# Side chains at the interface of a dUTPase minibinder

The target is deoxyuridine 5'-triphosphate nucleotidohydrolase (dUTPase).

Target sequence: MGRTEVDQPLVVIELEAGARLPEYQTEGSAGADLCARLVTAVELAPGARFLVSTGLRIQLPTGYEAQVRSRSGLAAKYGVSCLNSPGTIDSDYRGEIKVILQNHGAEPYTISDGDRIAQLVIAPVSQASFIEAEHLAGSDRGSGGFGSTGR

Starting minibinder: SKLFIDAMKSLAKSIVYFMFYDKRQGNDVTYELFARPDGIWVLELSNGVIFRFNKEQAKLLRKLLKEYIEEKRRQ

Predicted structure:
Amino acid sequence: MGRTEVDQPLVVIELEAGARLPEYQTEGSAGADLCARLVTAVELAPGARFLVSTGLRIQLPTGYEAQVRSRSGLAAKYGVSCLNSPGTIDSDYRGEIKVILQNHGAEPYTISDGDRIAQLVIAPVSQASFIEAEHLAGSDRGSGGFGSTGR
Amino acid sequence: SKLFIDAMKSLAKSIVYFMFYDKRQGNDVTYELFARPDGIWVLELSNGVIFRFNKEQAKLLRKLLKEYIEEKRRQ
């Protein structure tokens, strides 16, 4: 989808000094880059994790969520990924976006200020109404078992 | 500068958060903050996280860590 005011949700963003605005790399990108905002680099030994600041706070329109997802390049090359992925950001959350990075690799990994450490995906989301029932509707699967999906 | 102070506060809060989160899981995390001969200050956490600072940053970080650890201890 092209970027137009009519076709895109507006996300209001509060940007601390030194933080970087999320950027989509191509017109087809699903996520915008999230960059580290660090006063100094942090080194993660194998197995270590750390909560990395981005310096960003966002205001989502009602009916939308944001997700913090790993970057596939970091995972493939270094074994570094977001521990809580996808990290869900509700539309009423106003706190700083932070990224828990964990080094699952065999070598130390260094995160520097401005590094692209994650991606931010903005997506519509539905809140369900749950209706409790004693029984679920039957299905046409044979033998009356459970867990089978129809065609 | 306000950027410097805010960034150091954010960092110190993140460090203390993970120290006390790991402690609740039965894994004590400690730190050492020491100067190298070349003037670089090193913060090493026992869980494998390492930072490097100049002297001004290290002085502020030491103060903030002491302050935030004491605050968490009261909770």

All structures and outcomes here are computed predictions, plausible but untested by experiment.

## The first helix and the third strand

What does S14R do in the binder's first helix?

Result: The calculation strongly disfavors it against the starting design, our initial reference. Binder S14 rests against target F50 and hydrogen-bonds to the backbone of target L51. With arginine, the model finds no reliable placement for the binder, perhaps because this close-fitting spot cannot house so long a side chain.

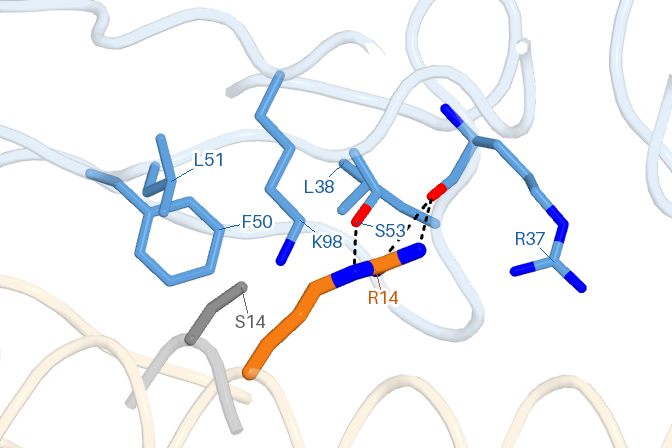
S14R near target F50, L51 and S53, with the old side chain gray, the new one orange and target residues blue. Throughout, dashed lines are the polar contacts of just the one model drawn; the text counts only contacts that most of the models share.

How does L11M/F53M fare, with a methionine in both helix and strand?

Result: This pair is heavily disfavored. In the reference, binder L11 touches target V39 and F50, while binder F53 lies against target T40. The variant's pose is uncertain, and neither change can be blamed alone.

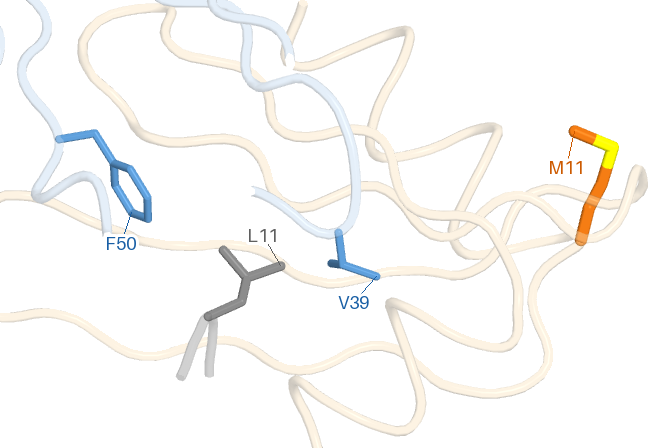
L11M, overlaid on the reference pose, beside target V39 and F50.

What about F51M, on the third strand?

Result: The calculation strongly favors it, and it becomes the reference. Methionine touches target T40, V42 and F50, just as phenylalanine does, but its flexible chain may let the surfaces settle together better than a rigid ring. Elsewhere, binder S14 gains packing against target L51 and binder L45 reaches target F50, while binder A7 loses target V39.

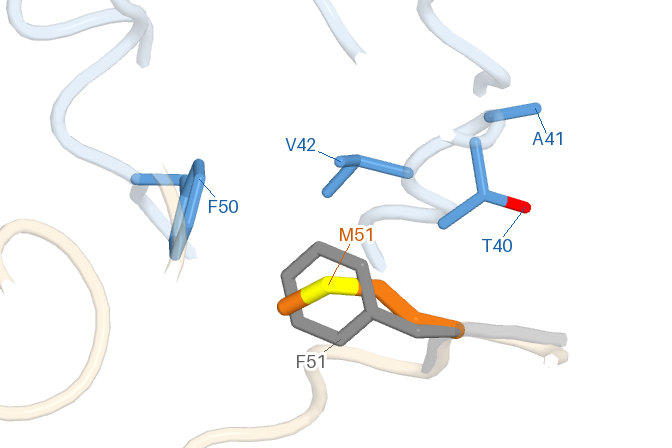
F51M among target T40, V42 and F50.

## The helix face and the loop before the third strand

How does the helix respond to A7I/I15S?

Result: The variant is disfavored by a wide margin. Binder A7 sits against target R37 in the reference, and binder I15 against target F50. The new design has no dependable pose. Crowding at 7 or lost hydrophobic cover at 15 could each be responsible.

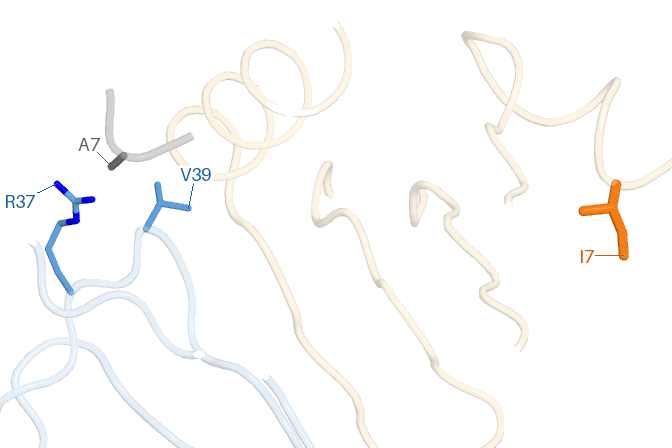
A7I, overlaid on the reference pose, with target R37 and V39.

What happens with N47M in the loop?

Result: It is strongly disfavored. Binder N47 only grazes target A48 and R49, yet replacing its polar amide with methionine leaves the complex poorly defined. Such light contacts do not explain so large an effect.

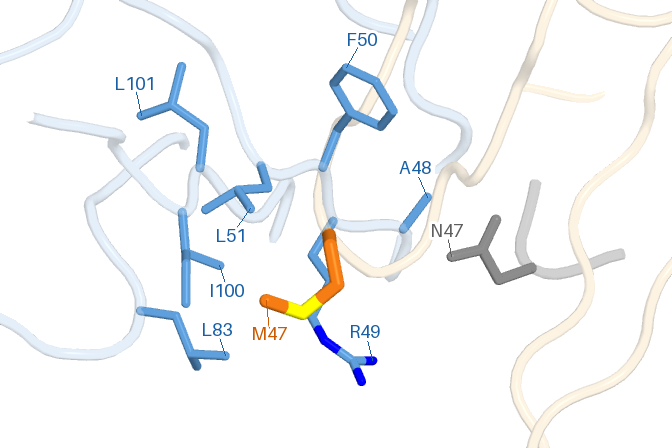
N47M, overlaid on the reference pose, near target A48, R49 and F50.

How does a larger side chain, L11W, suit the helix face?

Result: The calculation heavily disfavors it. Leucine touches target F50, while tryptophan also reaches target L38, V39 and V42. However, the hydrogen bond to target S53 passes from binder S10 to S14, which loses its packing on target F50 and its bond to the target L51 backbone. The ring may gain its contacts by displacing the helix.

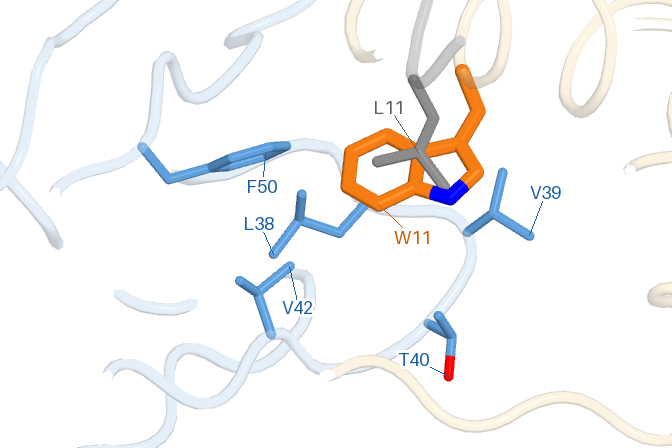
L11W against target L38, V39, V42 and F50.

## The strand edge and the helix alongside

What does R52Y do to the third strand?

Result: Tyrosine is strongly disfavored. Binder R52 makes a backbone hydrogen bond to target T40 and a salt bridge with target E43. The variant cannot be placed with confidence, plausibly because a neutral ring cannot supply that charge pairing.

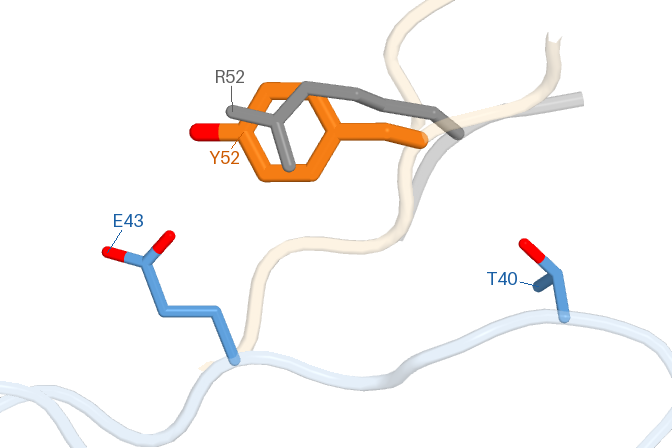
R52Y beside target T40 and E43.

What if F4A/S10W moves aromatic bulk along the helix?

Result: The calculation disfavors the pair. Binder F4 leans on target V39, whereas alanine makes no lasting contact. Binder position 10 trades its hydrogen bond to target S53 for one to target E16, and packs against target E16, R57 and E96. Binder S14 also loses a hydrogen bond to target K98. The new contacts apparently do not repay the losses.

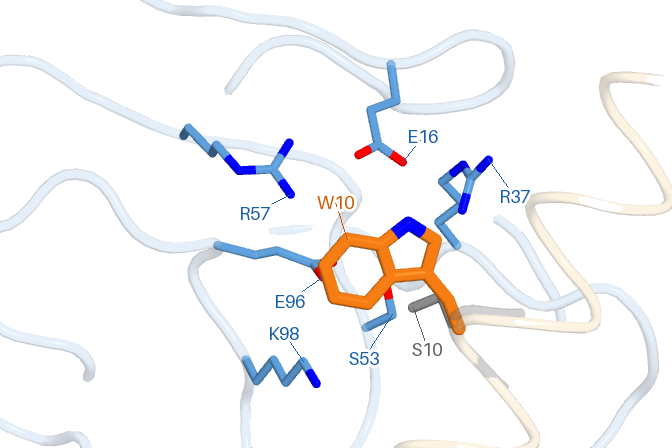
S10W with target E16, S53, R57 and E96.

Where does A7L/M51G stand against the reference?

Result: It is heavily disfavored. Binder A7 meets target R37, and binder M51 covers target T40, V42 and F50. No trustworthy pose emerges after the changes. Glycine removes a packing side chain and tends to loosen strands, a likely cost, though leucine may contribute.

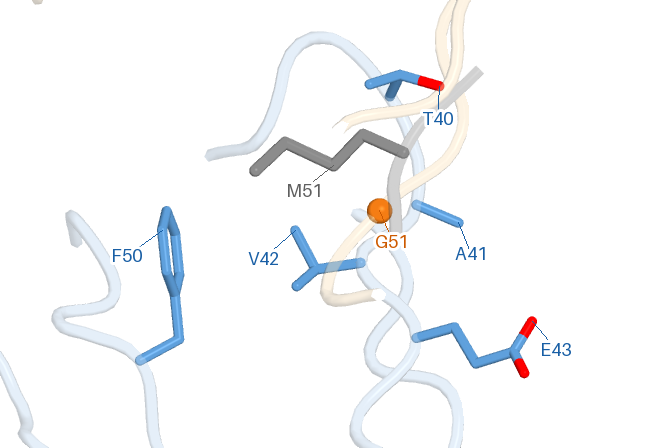
M51G, overlaid on the reference pose, near target T40, V42 and F50.

How do loop and strand take N47L/V49Y?

Result: The calculation disfavors this variant by a large margin. Binder V49 nestles against target L44 and F50, close to binder N47's light touch on target A48 and R49. The variant's position is unresolved. Tyrosine may be too large, but the loop change could matter as much.

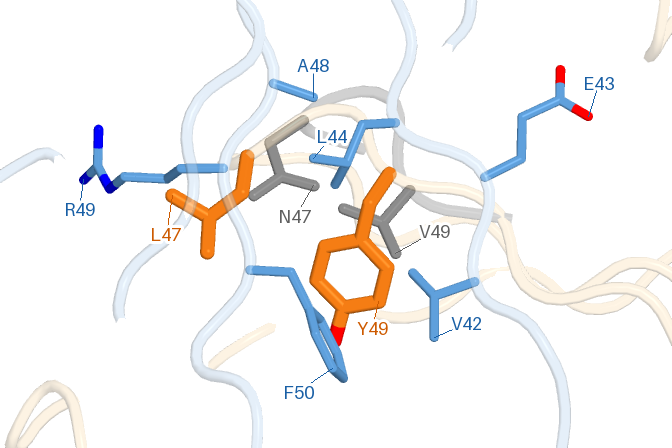
V49Y and N47L with target L44, A48, R49 and F50.

What comes of enlarging two side chains with S14T/F53W?

Result: Together they are strongly disfavored. Binder S14 fits against target F50 and L51, hydrogen-bonding to the latter's backbone and to target K98, while binder F53 rests on target T40. Both changes preserve the general chemistry, so the lack of a clear pose suggests a size or shape limit at one or both sites.

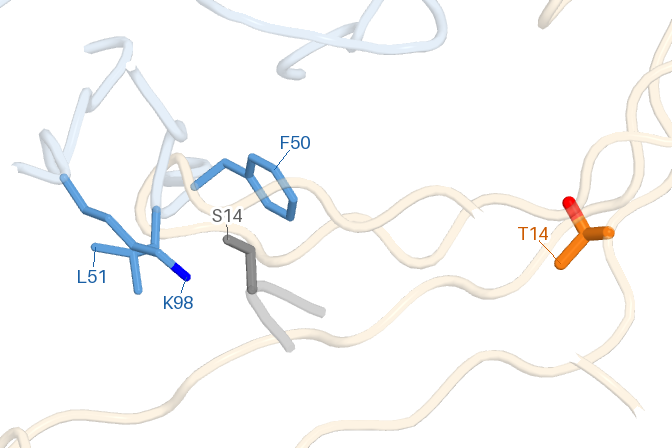
S14T, overlaid on the reference pose, beside target F50, L51 and K98.

And what of L3I/R52V?

Result: This combination is heavily disfavored. Binder L3 touches target A17, and binder R52 bonds to target T40 and E43. The model cannot settle on an arrangement for the variant. Valine, like tyrosine earlier, lacks the charge for the salt bridge, although the change at 3 is not tested separately.

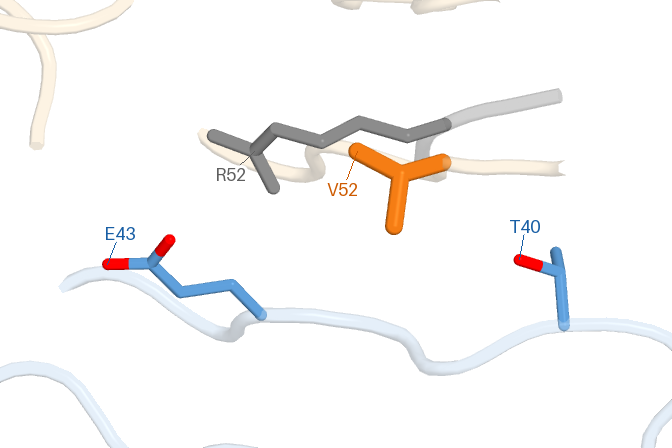
R52V near target T40 and E43.

How does I50Q affect the strand edge?

Result: The calculation strongly disfavors glutamine. Binder I50 pairs backbone to backbone with target E43 and also packs against it. Glutamine could in principle keep that hydrogen bond, but yields no reliable pose. Isoleucine's branched, strand-forming side chain may help hold the backbone in position.

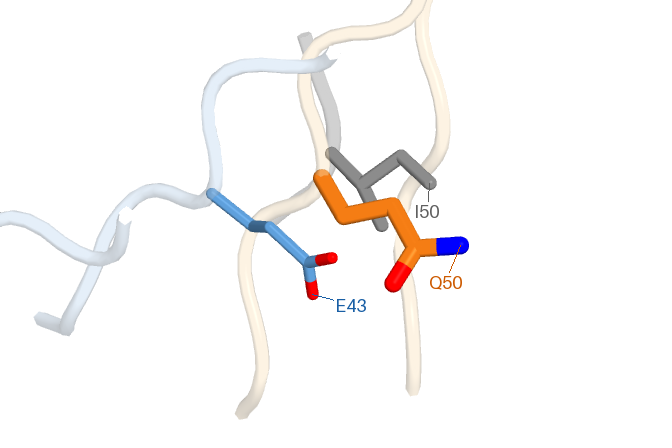
I50Q next to target E43.

## Along the helix and around the loop

What is the effect of M8L/S14W?

Result: It is disfavored by a wide margin. Binder L8 keeps methionine's contact with target V39, which binder A7 now touches too. Tryptophan packs against target L51 and K98 and hydrogen-bonds to target S53, giving up serine's bonds. Binder S10 loses target S53, and binder positions 11, 14 and 15 all lose target F50, as though the ring pries the helix away.

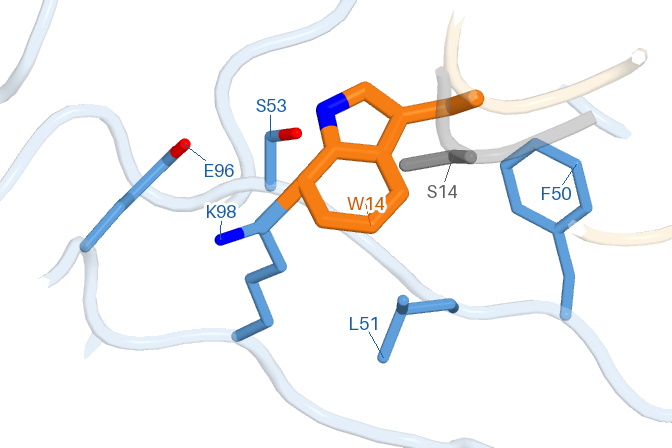
S14W among target F50, L51, S53 and K98.

How does an aromatic loop residue, N47Y, compare?

Result: Tyrosine is heavily disfavored. Asparagine's glancing contact with target A48 and R49 gives way to an uncertain complex. Every replacement tried here is larger and more hydrophobic, so the loop may depend on asparagine's compact polarity or its ease in forming turns.

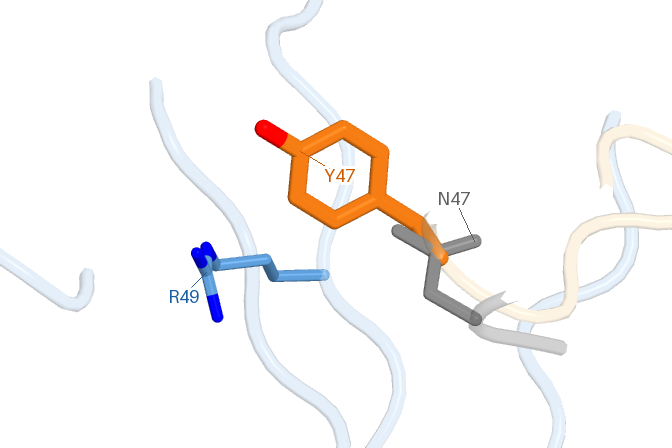
N47Y beside target R49.

What does A7K/D22E do toward the two ends of the helix?

Result: The calculation favors the pair, which joins F51M in the reference. Binder K7 keeps alanine's contact with target R37, adds target V39 and forms a salt bridge with target D113. Binder E22 makes a salt bridge with target R49, which D22 has in the starting design but not steadily after F51M.

Binder L11 also regains target V39, and binder N47 hydrogen-bonds to the target R49 backbone. Binder S14 exchanges its contacts with target F50 and L51 for a hydrogen bond to target S53. Long charged side chains may anchor both ends of the helix, but neither change is isolated.

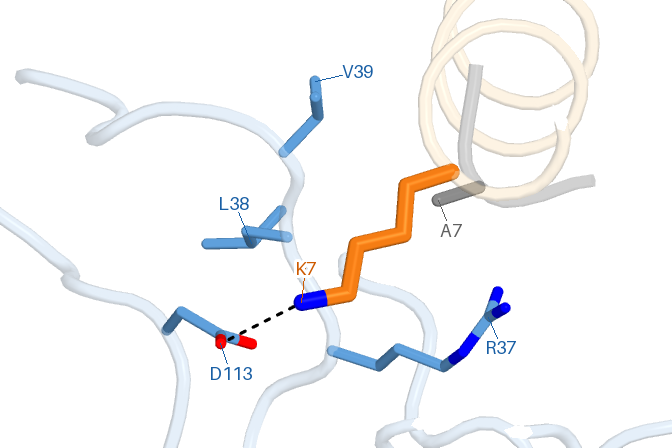
A7K with target R37, V39 and D113.

How does L11M/L45G play out across the helix and second strand?

Result: It is strongly disfavored, and the reference stands. Binder L11 touches target V39 and F50, and binder L45 also meets that ring. The variant has no well-defined pose. Both trials containing L11M fare poorly, but each includes another change, and glycine here could weaken the binder's own fold.

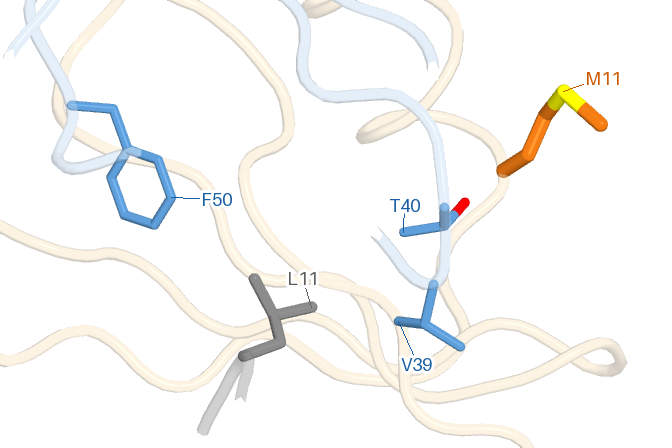
L11M, overlaid on the reference pose, near target V39, T40 and F50.

## What this target wants from a binder

The best design carries A7K/D22E/F51M, and the calculation strongly favors it over the start.

Final sequence: SKLFIDKMKSLAKSIVYFMFYEKRQGNDVTYELFARPDGIWVLELSNGVIMRFNKEQAKLLRKLLKEYIEEKRRQ

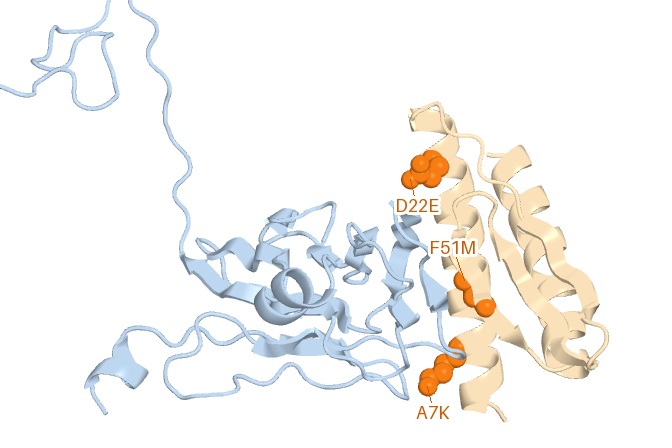
The final complex, with the target pale blue, the binder pale orange and the A7K, D22E and F51M side chains as orange spheres.

The predictions favor hydrophobic cover around target F50, supplied by binder L11, I15, F18, L45, V49 and M51. Methionine over phenylalanine at 51 is the one gain traced to a single change. Alongside, binder G48, I50 and R52 make backbone hydrogen bonds to target A45, E43 and T40, with isoleucine preferred over glutamine at 50.

Around that core, the favored design matches charges: binder K7 with target D113, binder E22 with target R49, and binder R52 with target E43. It keeps small polar residues at binder positions 10, 14 and 47.

The predictions argue against bulk at binder 11 or 14, large hydrophobic residues at 47 and loss of the positive charge at 52. Glycine at 45 or 51 also looks risky, though each appears only in a pair. A larger side chain can touch more of the target and still lower the predicted fit if its neighbors lose their contacts.